The target is a DUF6699 domain-containing protein from Armillaria.

Target sequence: MRGSWHLLYDVITRRFASQPRCDFNELAVQPPVKYLKINLGYALPPIIVYSRSDVAAGVTLQDIFQELFNVFKTKVPPNVFSAMSKPVQTIATEQFKKRTNGKGNVYHDGTLWSDFLGPNRYFAGLSRRAKDDAWDAWFVPGPQ

Starting minibinder: SKEDRKNLGYMYYAQGEYYVENPDEATKKQVKKVKKEVKKYGKAYGVSKKELKKLLKALKELE

This is the structural model for those sequences.
């Protein structure tokens, strides 16, 4: 099981499924780091989260939440979407239709990267692989 | 593609683990669907056969 802060952060709405048990100004990792490399999965490249504040000793939970929101709200270029397999395209198209309430054209409007999360729209924490200097992000369905 | 199957495996494995740990957060229909997809894609994610079998057993008990 991944280590977690017992949080479920909706990267689309920027709301939590329940009151988090953590301070958002808390450092994301110990010892503090000025940047964190995070593997997102879901056909996205890794991201790098930088510490926003020189007052903080390093990257905070708030820095992570903000960057996840920024990344997942970004539109997917049509050529990137077209290169994906049909099952992946289907998942993203289904989420696109749900998000747009059936109104819109996937080819004209494009999907957001959040559409590729499928049902797993809540960020649930980071875990670290022993051999990798990056962290793995975990996304789960959360309360429905 | 190989990468897409890995990503799908990742997605469904995380979903399945969440439902096992939070059984009141899933309908039986959702559990049955995620069990099917974990069975189809879970190997591509790279978990051991033992871990995959454990998750599938736990999902079966919820459905």
């Amino acid at each position: 099981m991944r280590g977690s802060w017992h949080l479920l952060y909706d990267v689309i709405t920027r709301r939590f499924a329940s009151q988090p048990r953590c301070d958002f100004n808390e450092l994301a990792v110990q010892p503090p780091v000025k940047y964190l490399k995070i593997n997102l999965g879901y056909a996205l490249p890794p991201i790098i989260v930088y510490s926003r504040s020189d007052v903080a000793a390093g990257v905070t939970l708030q820095d992570i939440f903000q960057e996840l929101f920024n990344v997942f709200k970004t539109k997917v270029p049509p050529n990137v979407f077209s290169a994906m397999s049909k099952p992946v395209q289907t998942i993203a198209t289904e989420q696109f239709k749900k998000r747009t309430n059936g109104k819109g054209n996937v080819y004209h409007d494009g999907t957001l990267w959040s559409d590729f999360l499928g049902p797993n729209r809540y960020f649930a924490g980071l875990s670290r692989r022993a051999k990798d200097d990056a962290w793995d992000a975990w996304f789960v369905p959360g309360p429905q | 593609s190989k990468e897409d199957r890995k990503n799908l495996g990742y997605m469904y494995y995380a979903q399945g683990e969440y439902y096992v740990e939070n059984p009141d957060e899933a309908t039986k229909k959702q559990v049955k669907k995620v069990k099917k997809e974990v069975k189809k894609y879970g190997k591509a994610y790279g978990v051991s056969k033992k871990e995959l079998k454990k998750l599938l057993k736990a999902l079966k008990e919820l459905e």

All structures and outcomes here are computed, and none has been measured.

## Mutant 1: Y12->W/E21->D

In the binder's first helix, Y12 grazes target I91, while E21 has no lasting partner. The predicted consequence of the edits is weaker binding, so the parent, the best design so far, stays. The mutant cannot be placed reliably on the target. Tryptophan may be too bulky here, but there are no contacts to check.

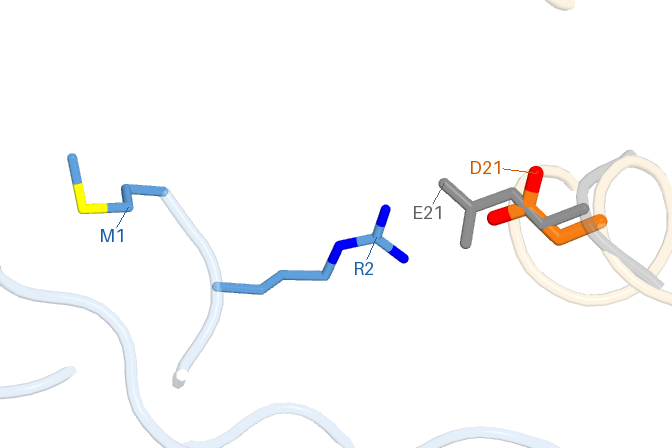
E21->D near target M1 and R2, with the old side chain in gray, the new in orange and target residues in blue. In every panel, a dashed line is a polar contact in that particular model; the text follows the consensus of the predictions, so the two can differ.

## Mutant 2: L8->Q/Q15->E

Binder L8 rests against target V88, and Q15 against target P119 and P141. Following the edits, the modelled complex shows impaired binding and no dependable pose. Both edits bring more polar groups to nonpolar partners, which probably makes burial more costly.

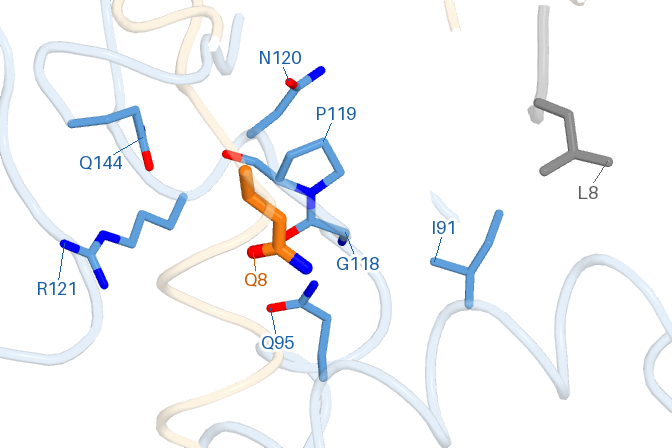
L8->Q, laid onto the parent's pose, with target I91, P119 and N120.

## Mutant 3: Y10->T/Y18->E/E21->V

Binder Y10 lies against target Y42 and W138 and hydrogen-bonds to the A137 backbone. Y18 covers target V140, P141 and G142, while E21 is free. The edits are predicted to undermine the interaction. No convincing pose emerges, plausibly because removing both rings takes away too much contact surface.

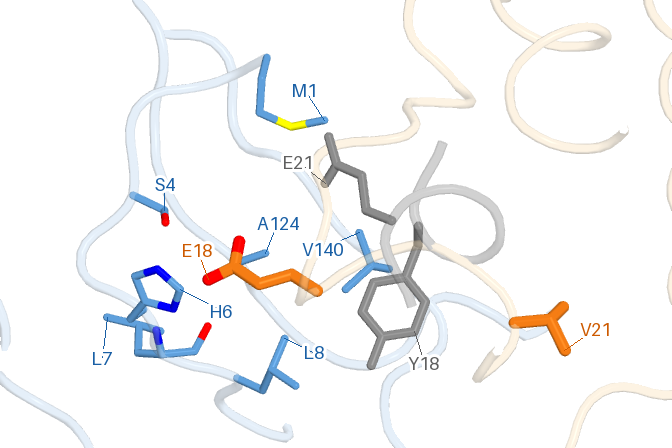
Y18->E/E21->V, laid onto the parent's pose, with target L7, L8 and V140.

## Mutant 4: D4->E/E25->K/Y45->K

Binder D4 hydrogen-bonds to target S85 and touches V88. Loop residue E25 meets target P143, and Y45, in the second helix, brushes target W138. With these edits, predicted binding is down against the parent. The pose is uncertain: glutamate might overshoot S85, but either lysine could also be responsible.

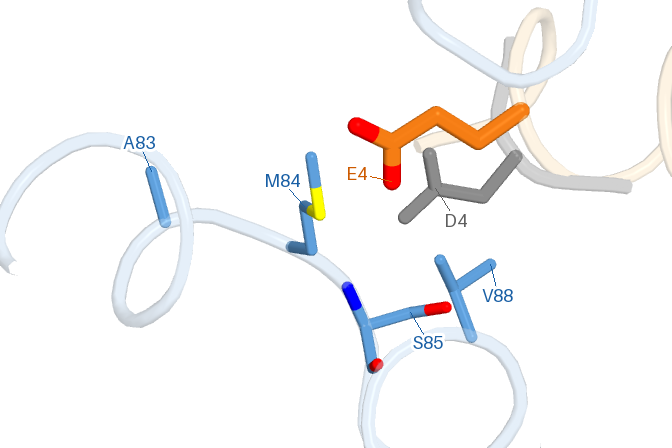
D4->E, laid onto the parent's pose, with target M84, S85 and V88.

## Mutant 5: Q15->Y/Q30->S

Binder Q15 sits by target P119 and P141, while Q30, in the second helix, makes no regular contact. The computed consequence is weakened binding, again without a trustworthy pose. Position 15 is the likelier cause, since a tyrosine ring may crowd the prolines.

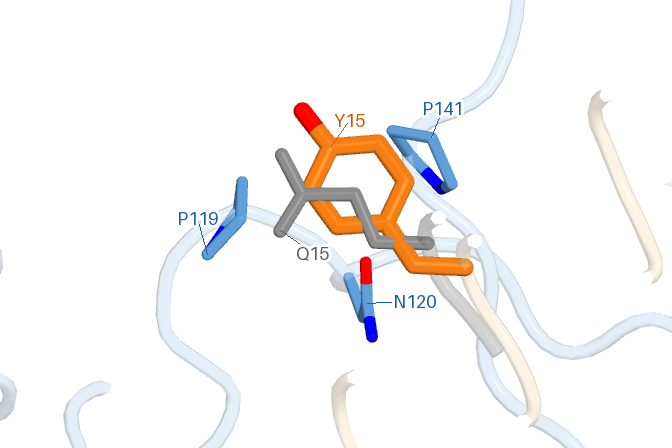
Q15->Y with target P119, N120 and P141.

## Mutant 6: L8->F/E21->R

Binder L8 leans on target V88, and E21 has no partner. Following the edits, predicted binding is about unchanged, and the parent stays. The binder adopts a different pose, in which F8 has no lasting contact and R21 meets target A83. This mutant therefore says little about how phenylalanine would fit the original site.

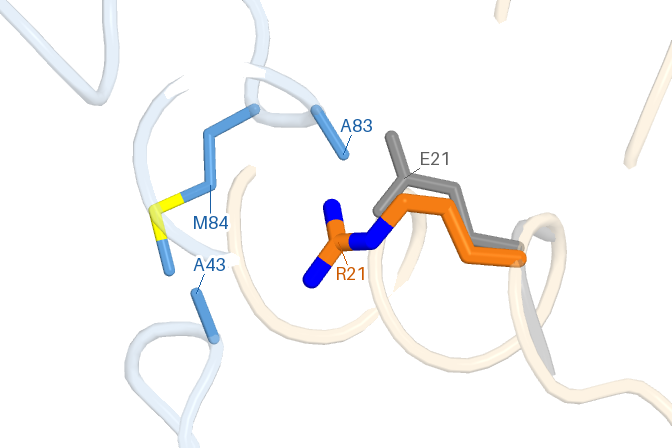
E21->R, with the parent laid onto the new pose, beside target A43, A83 and M84.

## Mutant 7: L8->I/E21->D

These edits also replace the binder's leucine at target V88 and its free glutamate. The modelled interaction is essentially undisturbed, and the parent is kept. I8 touches target P87, V88 and I91, while D21 stays free. A similar hydrophobic side chain seems to serve equally well. Since E21->D is tolerated here, Y12->W becomes the main suspect in mutant 1.

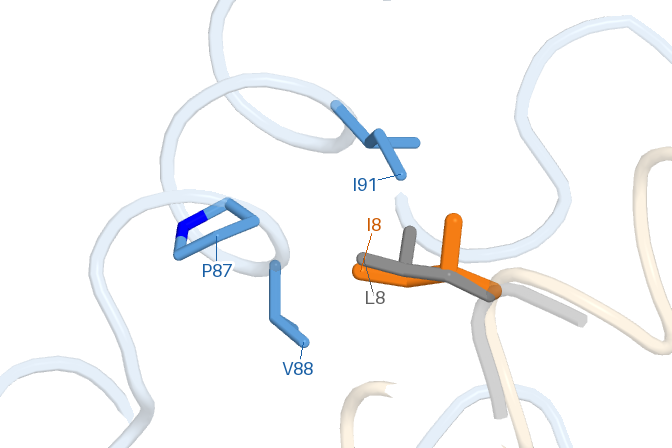
L8->I with target P87, V88 and I91.

## Mutant 8: Y10->K/M11->H/E25->H

Binder Y10 contacts target Y42, A137 and W138. M11 lies against target Y42 and I91, with its backbone bonded to N120, and E25 touches target P143. With these edits, predicted binding is sharply up, and the mutant becomes the parent.

K10 keeps the A137 backbone bond and the W138 contact. H11 retains methionine's contacts and adds a side-chain hydrogen bond to N120, while H25 stays on P143. Binder Q15 now bonds to N120 too, binder L8 reaches target P87, and Y18 reaches the target's own L8. Histidine plausibly suits position 11 because it can both fill space and hydrogen-bond, though the three edits share the credit.

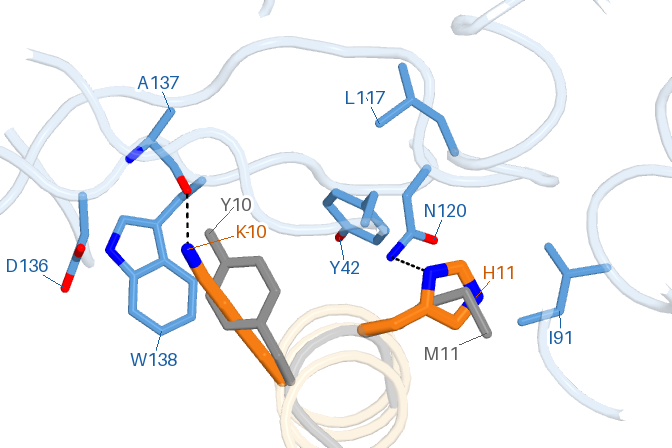
M11->H/Y10->K with target Y42, I91, N120, A137 and W138.

## Mutant 9: N7->Q/D24->Q

Binder N7 touches target Y42, and D24, in the loop, has no regular partner. The predicted consequence is stronger binding, so both edits carry forward. Q7 contacts target G41 as well as Y42 and hydrogen-bonds to the Y42 backbone, although that bond does not persist in later parents. Its extra reach may help. Q24 remains free, but losing the negative charge could also contribute.

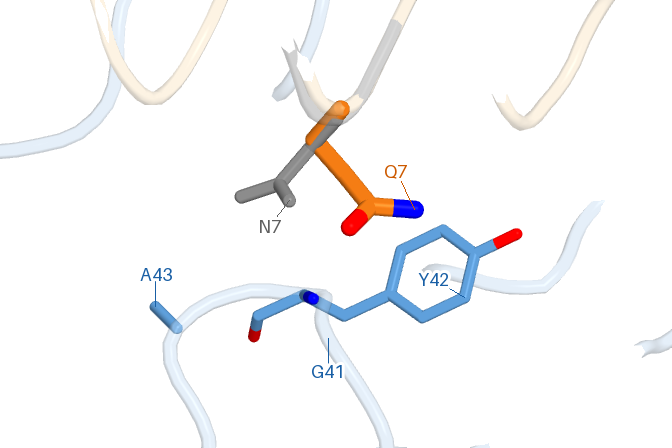
N7->Q with target G41, Y42 and A43.

## Mutant 10: K10->R/H25->E

Binder K10 bonds to the backbone of target A137 and lies along W138, while H25 touches target P143. Following the edits, the computed complex shows impaired binding.

R10 keeps lysine's contacts and adds target D136, and E25 keeps P143 and bonds to the Q144 backbone. Elsewhere, binder Y18 loses target L8, and binder K33 loses a salt bridge with target E94. The local contacts do not explain the drop, though these more distant losses might.

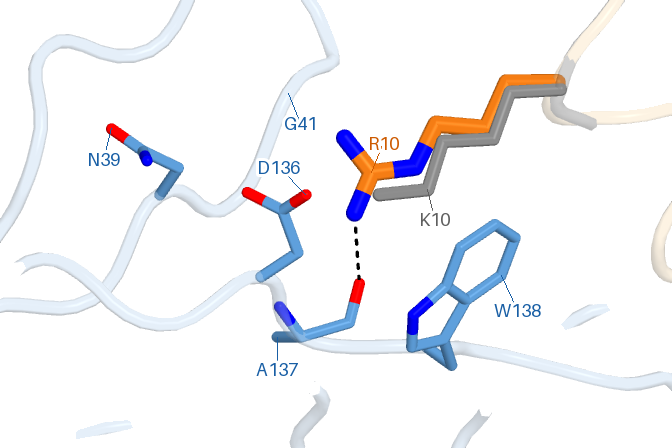
K10->R with target D136, A137 and W138.

## Mutant 11: L8->T/Y12->I/V47->L

Binder L8 sits against target P87 and V88, Y12 rests on target I91, and loop residue V47 is free. The edits are predicted to undermine the interaction severely. None of the new residues holds a contact. Binder D4 loses its bond to the target S85 backbone and Q7 leaves target Y42, although Y13 gains target W138. The shorter side chains at 8 and 12 probably let this end of the helix slip.

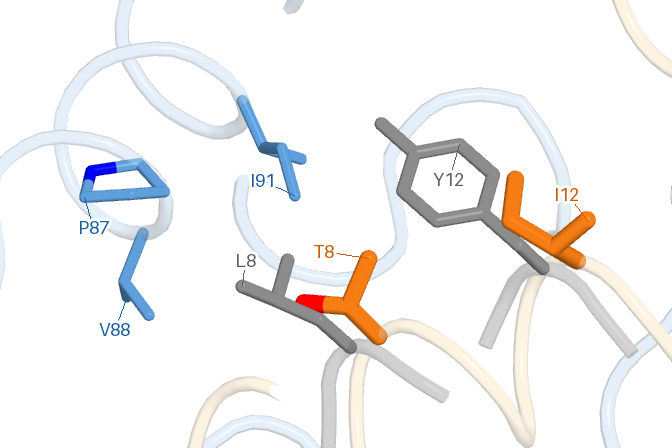
L8->T/Y12->I with target P87, V88 and I91.

## Mutant 12: K10->E/E21->D

Binder K10 engages target A137 and W138, and E21 now just reaches target W5. With these edits, predicted binding is far below the parent's. D21 settles against W5, but E10 only skims target G41, and binder Q7, Y12 and K33 lose contacts too. Charge reversal is the likely cause: glutamate cannot donate a hydrogen bond to the backbone, and target D136 nearby may repel it.

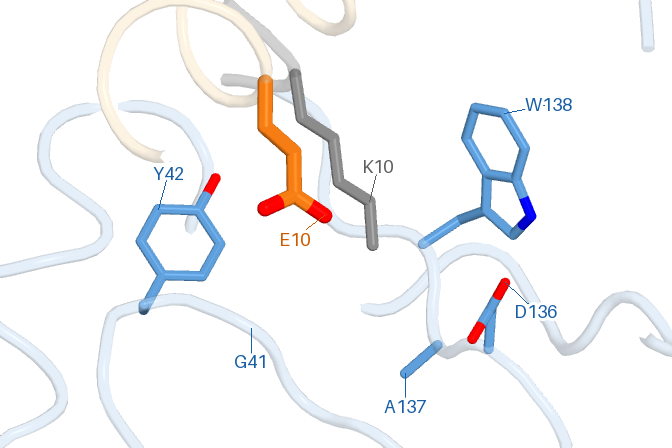
K10->E with target G41, D136, A137 and W138.

## Mutant 13: K10->A/Y45->R

Binder K10 and Y45 both lie against target W138, with K10 also bonded to A137. The modelled consequence is weakened binding. A10 makes no lasting contact, and R45 keeps W138 but brings its positive charge close to target R2. Either the missing lysine contacts or the repulsion could account for the loss.

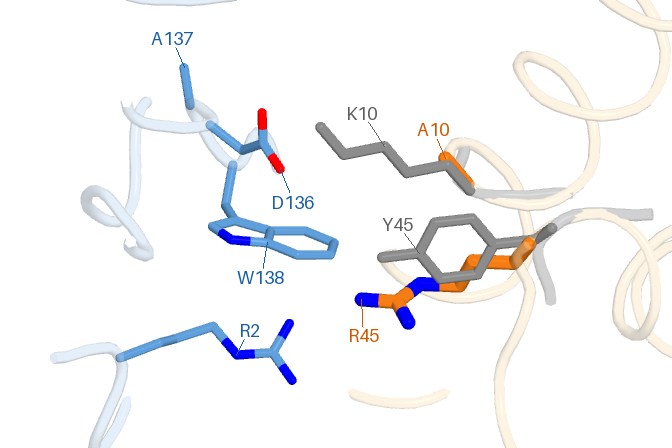
Y45->R/K10->A with target R2, D136, A137 and W138.

## Mutant 14: R5->Y/E17->L

Binder R5 has no regular partner. E17, which paired with target R2 in the starting design, now only brushes target W5. Following the edits, the complex shows improved predicted binding, and this mutant becomes the parent. L17 nestles against W5 and Y5 lightly touches target S85 and P87, while binder K33 loses its salt bridge to target E94. Leucine probably suits the tryptophan's nonpolar face better than glutamate does, though Y5 may also help.

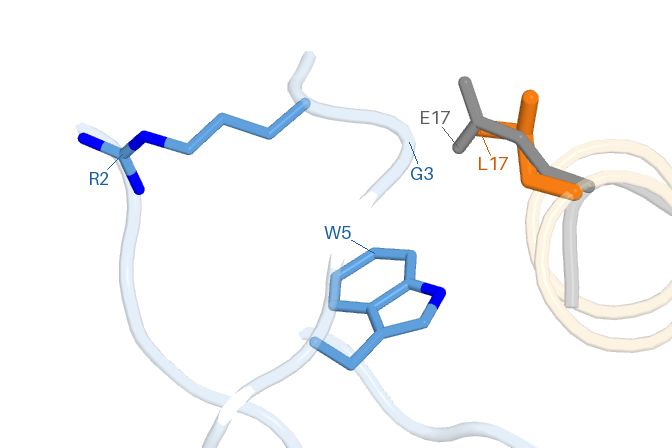
E17->L with target R2, G3 and W5.

## Mutant 15: Q7->E/H11->F

Binder Q7 touches target G41 and Y42. H11 fits among target Y42, I91 and N120, hydrogen-bonding to Y42 and N120. The edits undermine the computed interaction, so the parent stays. E7 keeps glutamine's contacts. F11 touches I91, P119 and N120 and retains its backbone bond, but loses Y42 and the side-chain hydrogen bonds. A ring alone seems insufficient, though the new charge at 7 may also cost something.

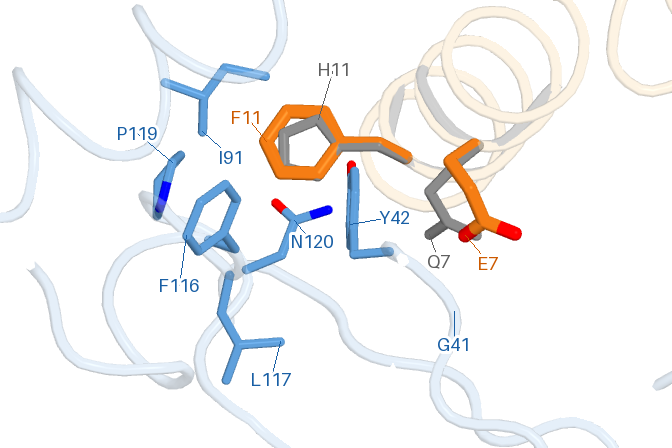
H11->F/Q7->E with target G41, Y42, I91, P119 and N120.

## Mutant 16: H11->G/K33->R

Binder H11 links target Y42, I91 and N120, while K33, in the second helix, only glances off target E94. With these edits, predicted binding is down against the parent. R33 forms a salt bridge with E94, but G11 keeps only the backbone bond to N120. Binder Q15 also loses its N120 bond, and Y18 loses target W5. The salt bridge apparently cannot make up for the missing histidine, and glycine may loosen the helix too.

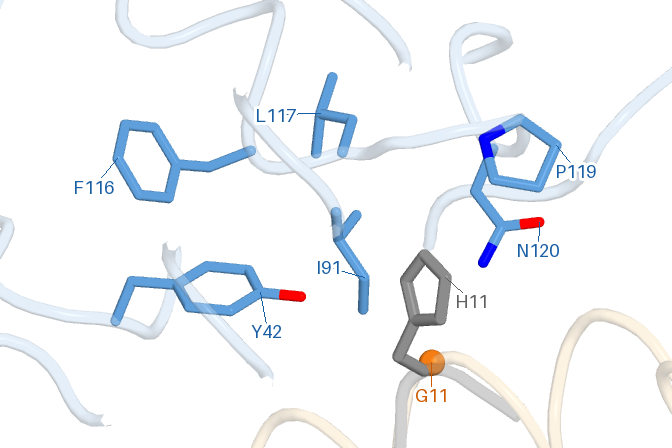
H11->G with target Y42, I91 and N120.

## What this target wants

The best design is mutant 14, which carries R5->Y/N7->Q/Y10->K/M11->H/E17->L/D24->Q/E25->H. Its interface is modelled with confidence, and its predicted binding is far better than that of the starting design.

Final sequence: SKEDYKQLGKHYYAQGLYYVENPQHATKKQVKKVKKEVKKYGKAYGVSKKELKKLLKALKELE

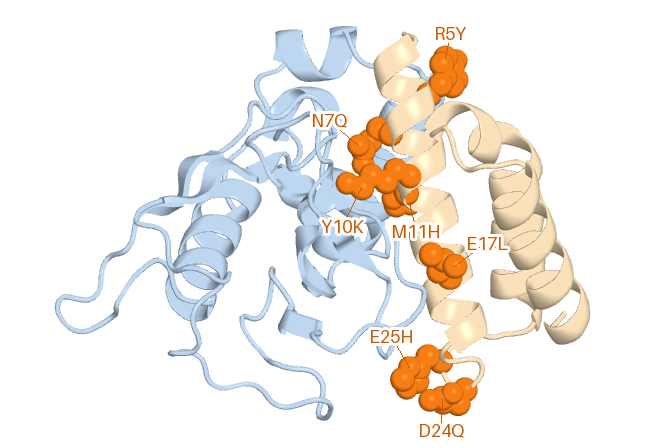
The whole final complex, with the target in pale blue, the binder in pale orange and side chains that differ from the start as orange spheres.

The predictions favor an interface carried by the binder's first helix. At its center, they favor histidine at 11, able to hydrogen-bond with target Y42 and N120, and Q15 alongside, also bonding to N120. Position 10 does best with lysine, which reaches the target's A137 backbone and lies along W138.

Toward the start of the helix, they favor D4 at target S85, glutamine at 7 by target G41 and Y42, and leucine or isoleucine at 8 with tyrosine at 12 over target P87, V88 and I91. Toward its end, they favor nonpolar surface: L17 on target W5, and Y18 and Y19 around target P141. Beyond the helix, H25 meets target P143 and Y45 meets target W138.

The predictions argue against acidic or small residues at binder position 10, losing the polar ring at 11, polar residues at 8, charge or bulk at 15, an acid at 18 and positive charge at 45. Every mutant changes several residues at once, so these preferences are inferences rather than isolated effects.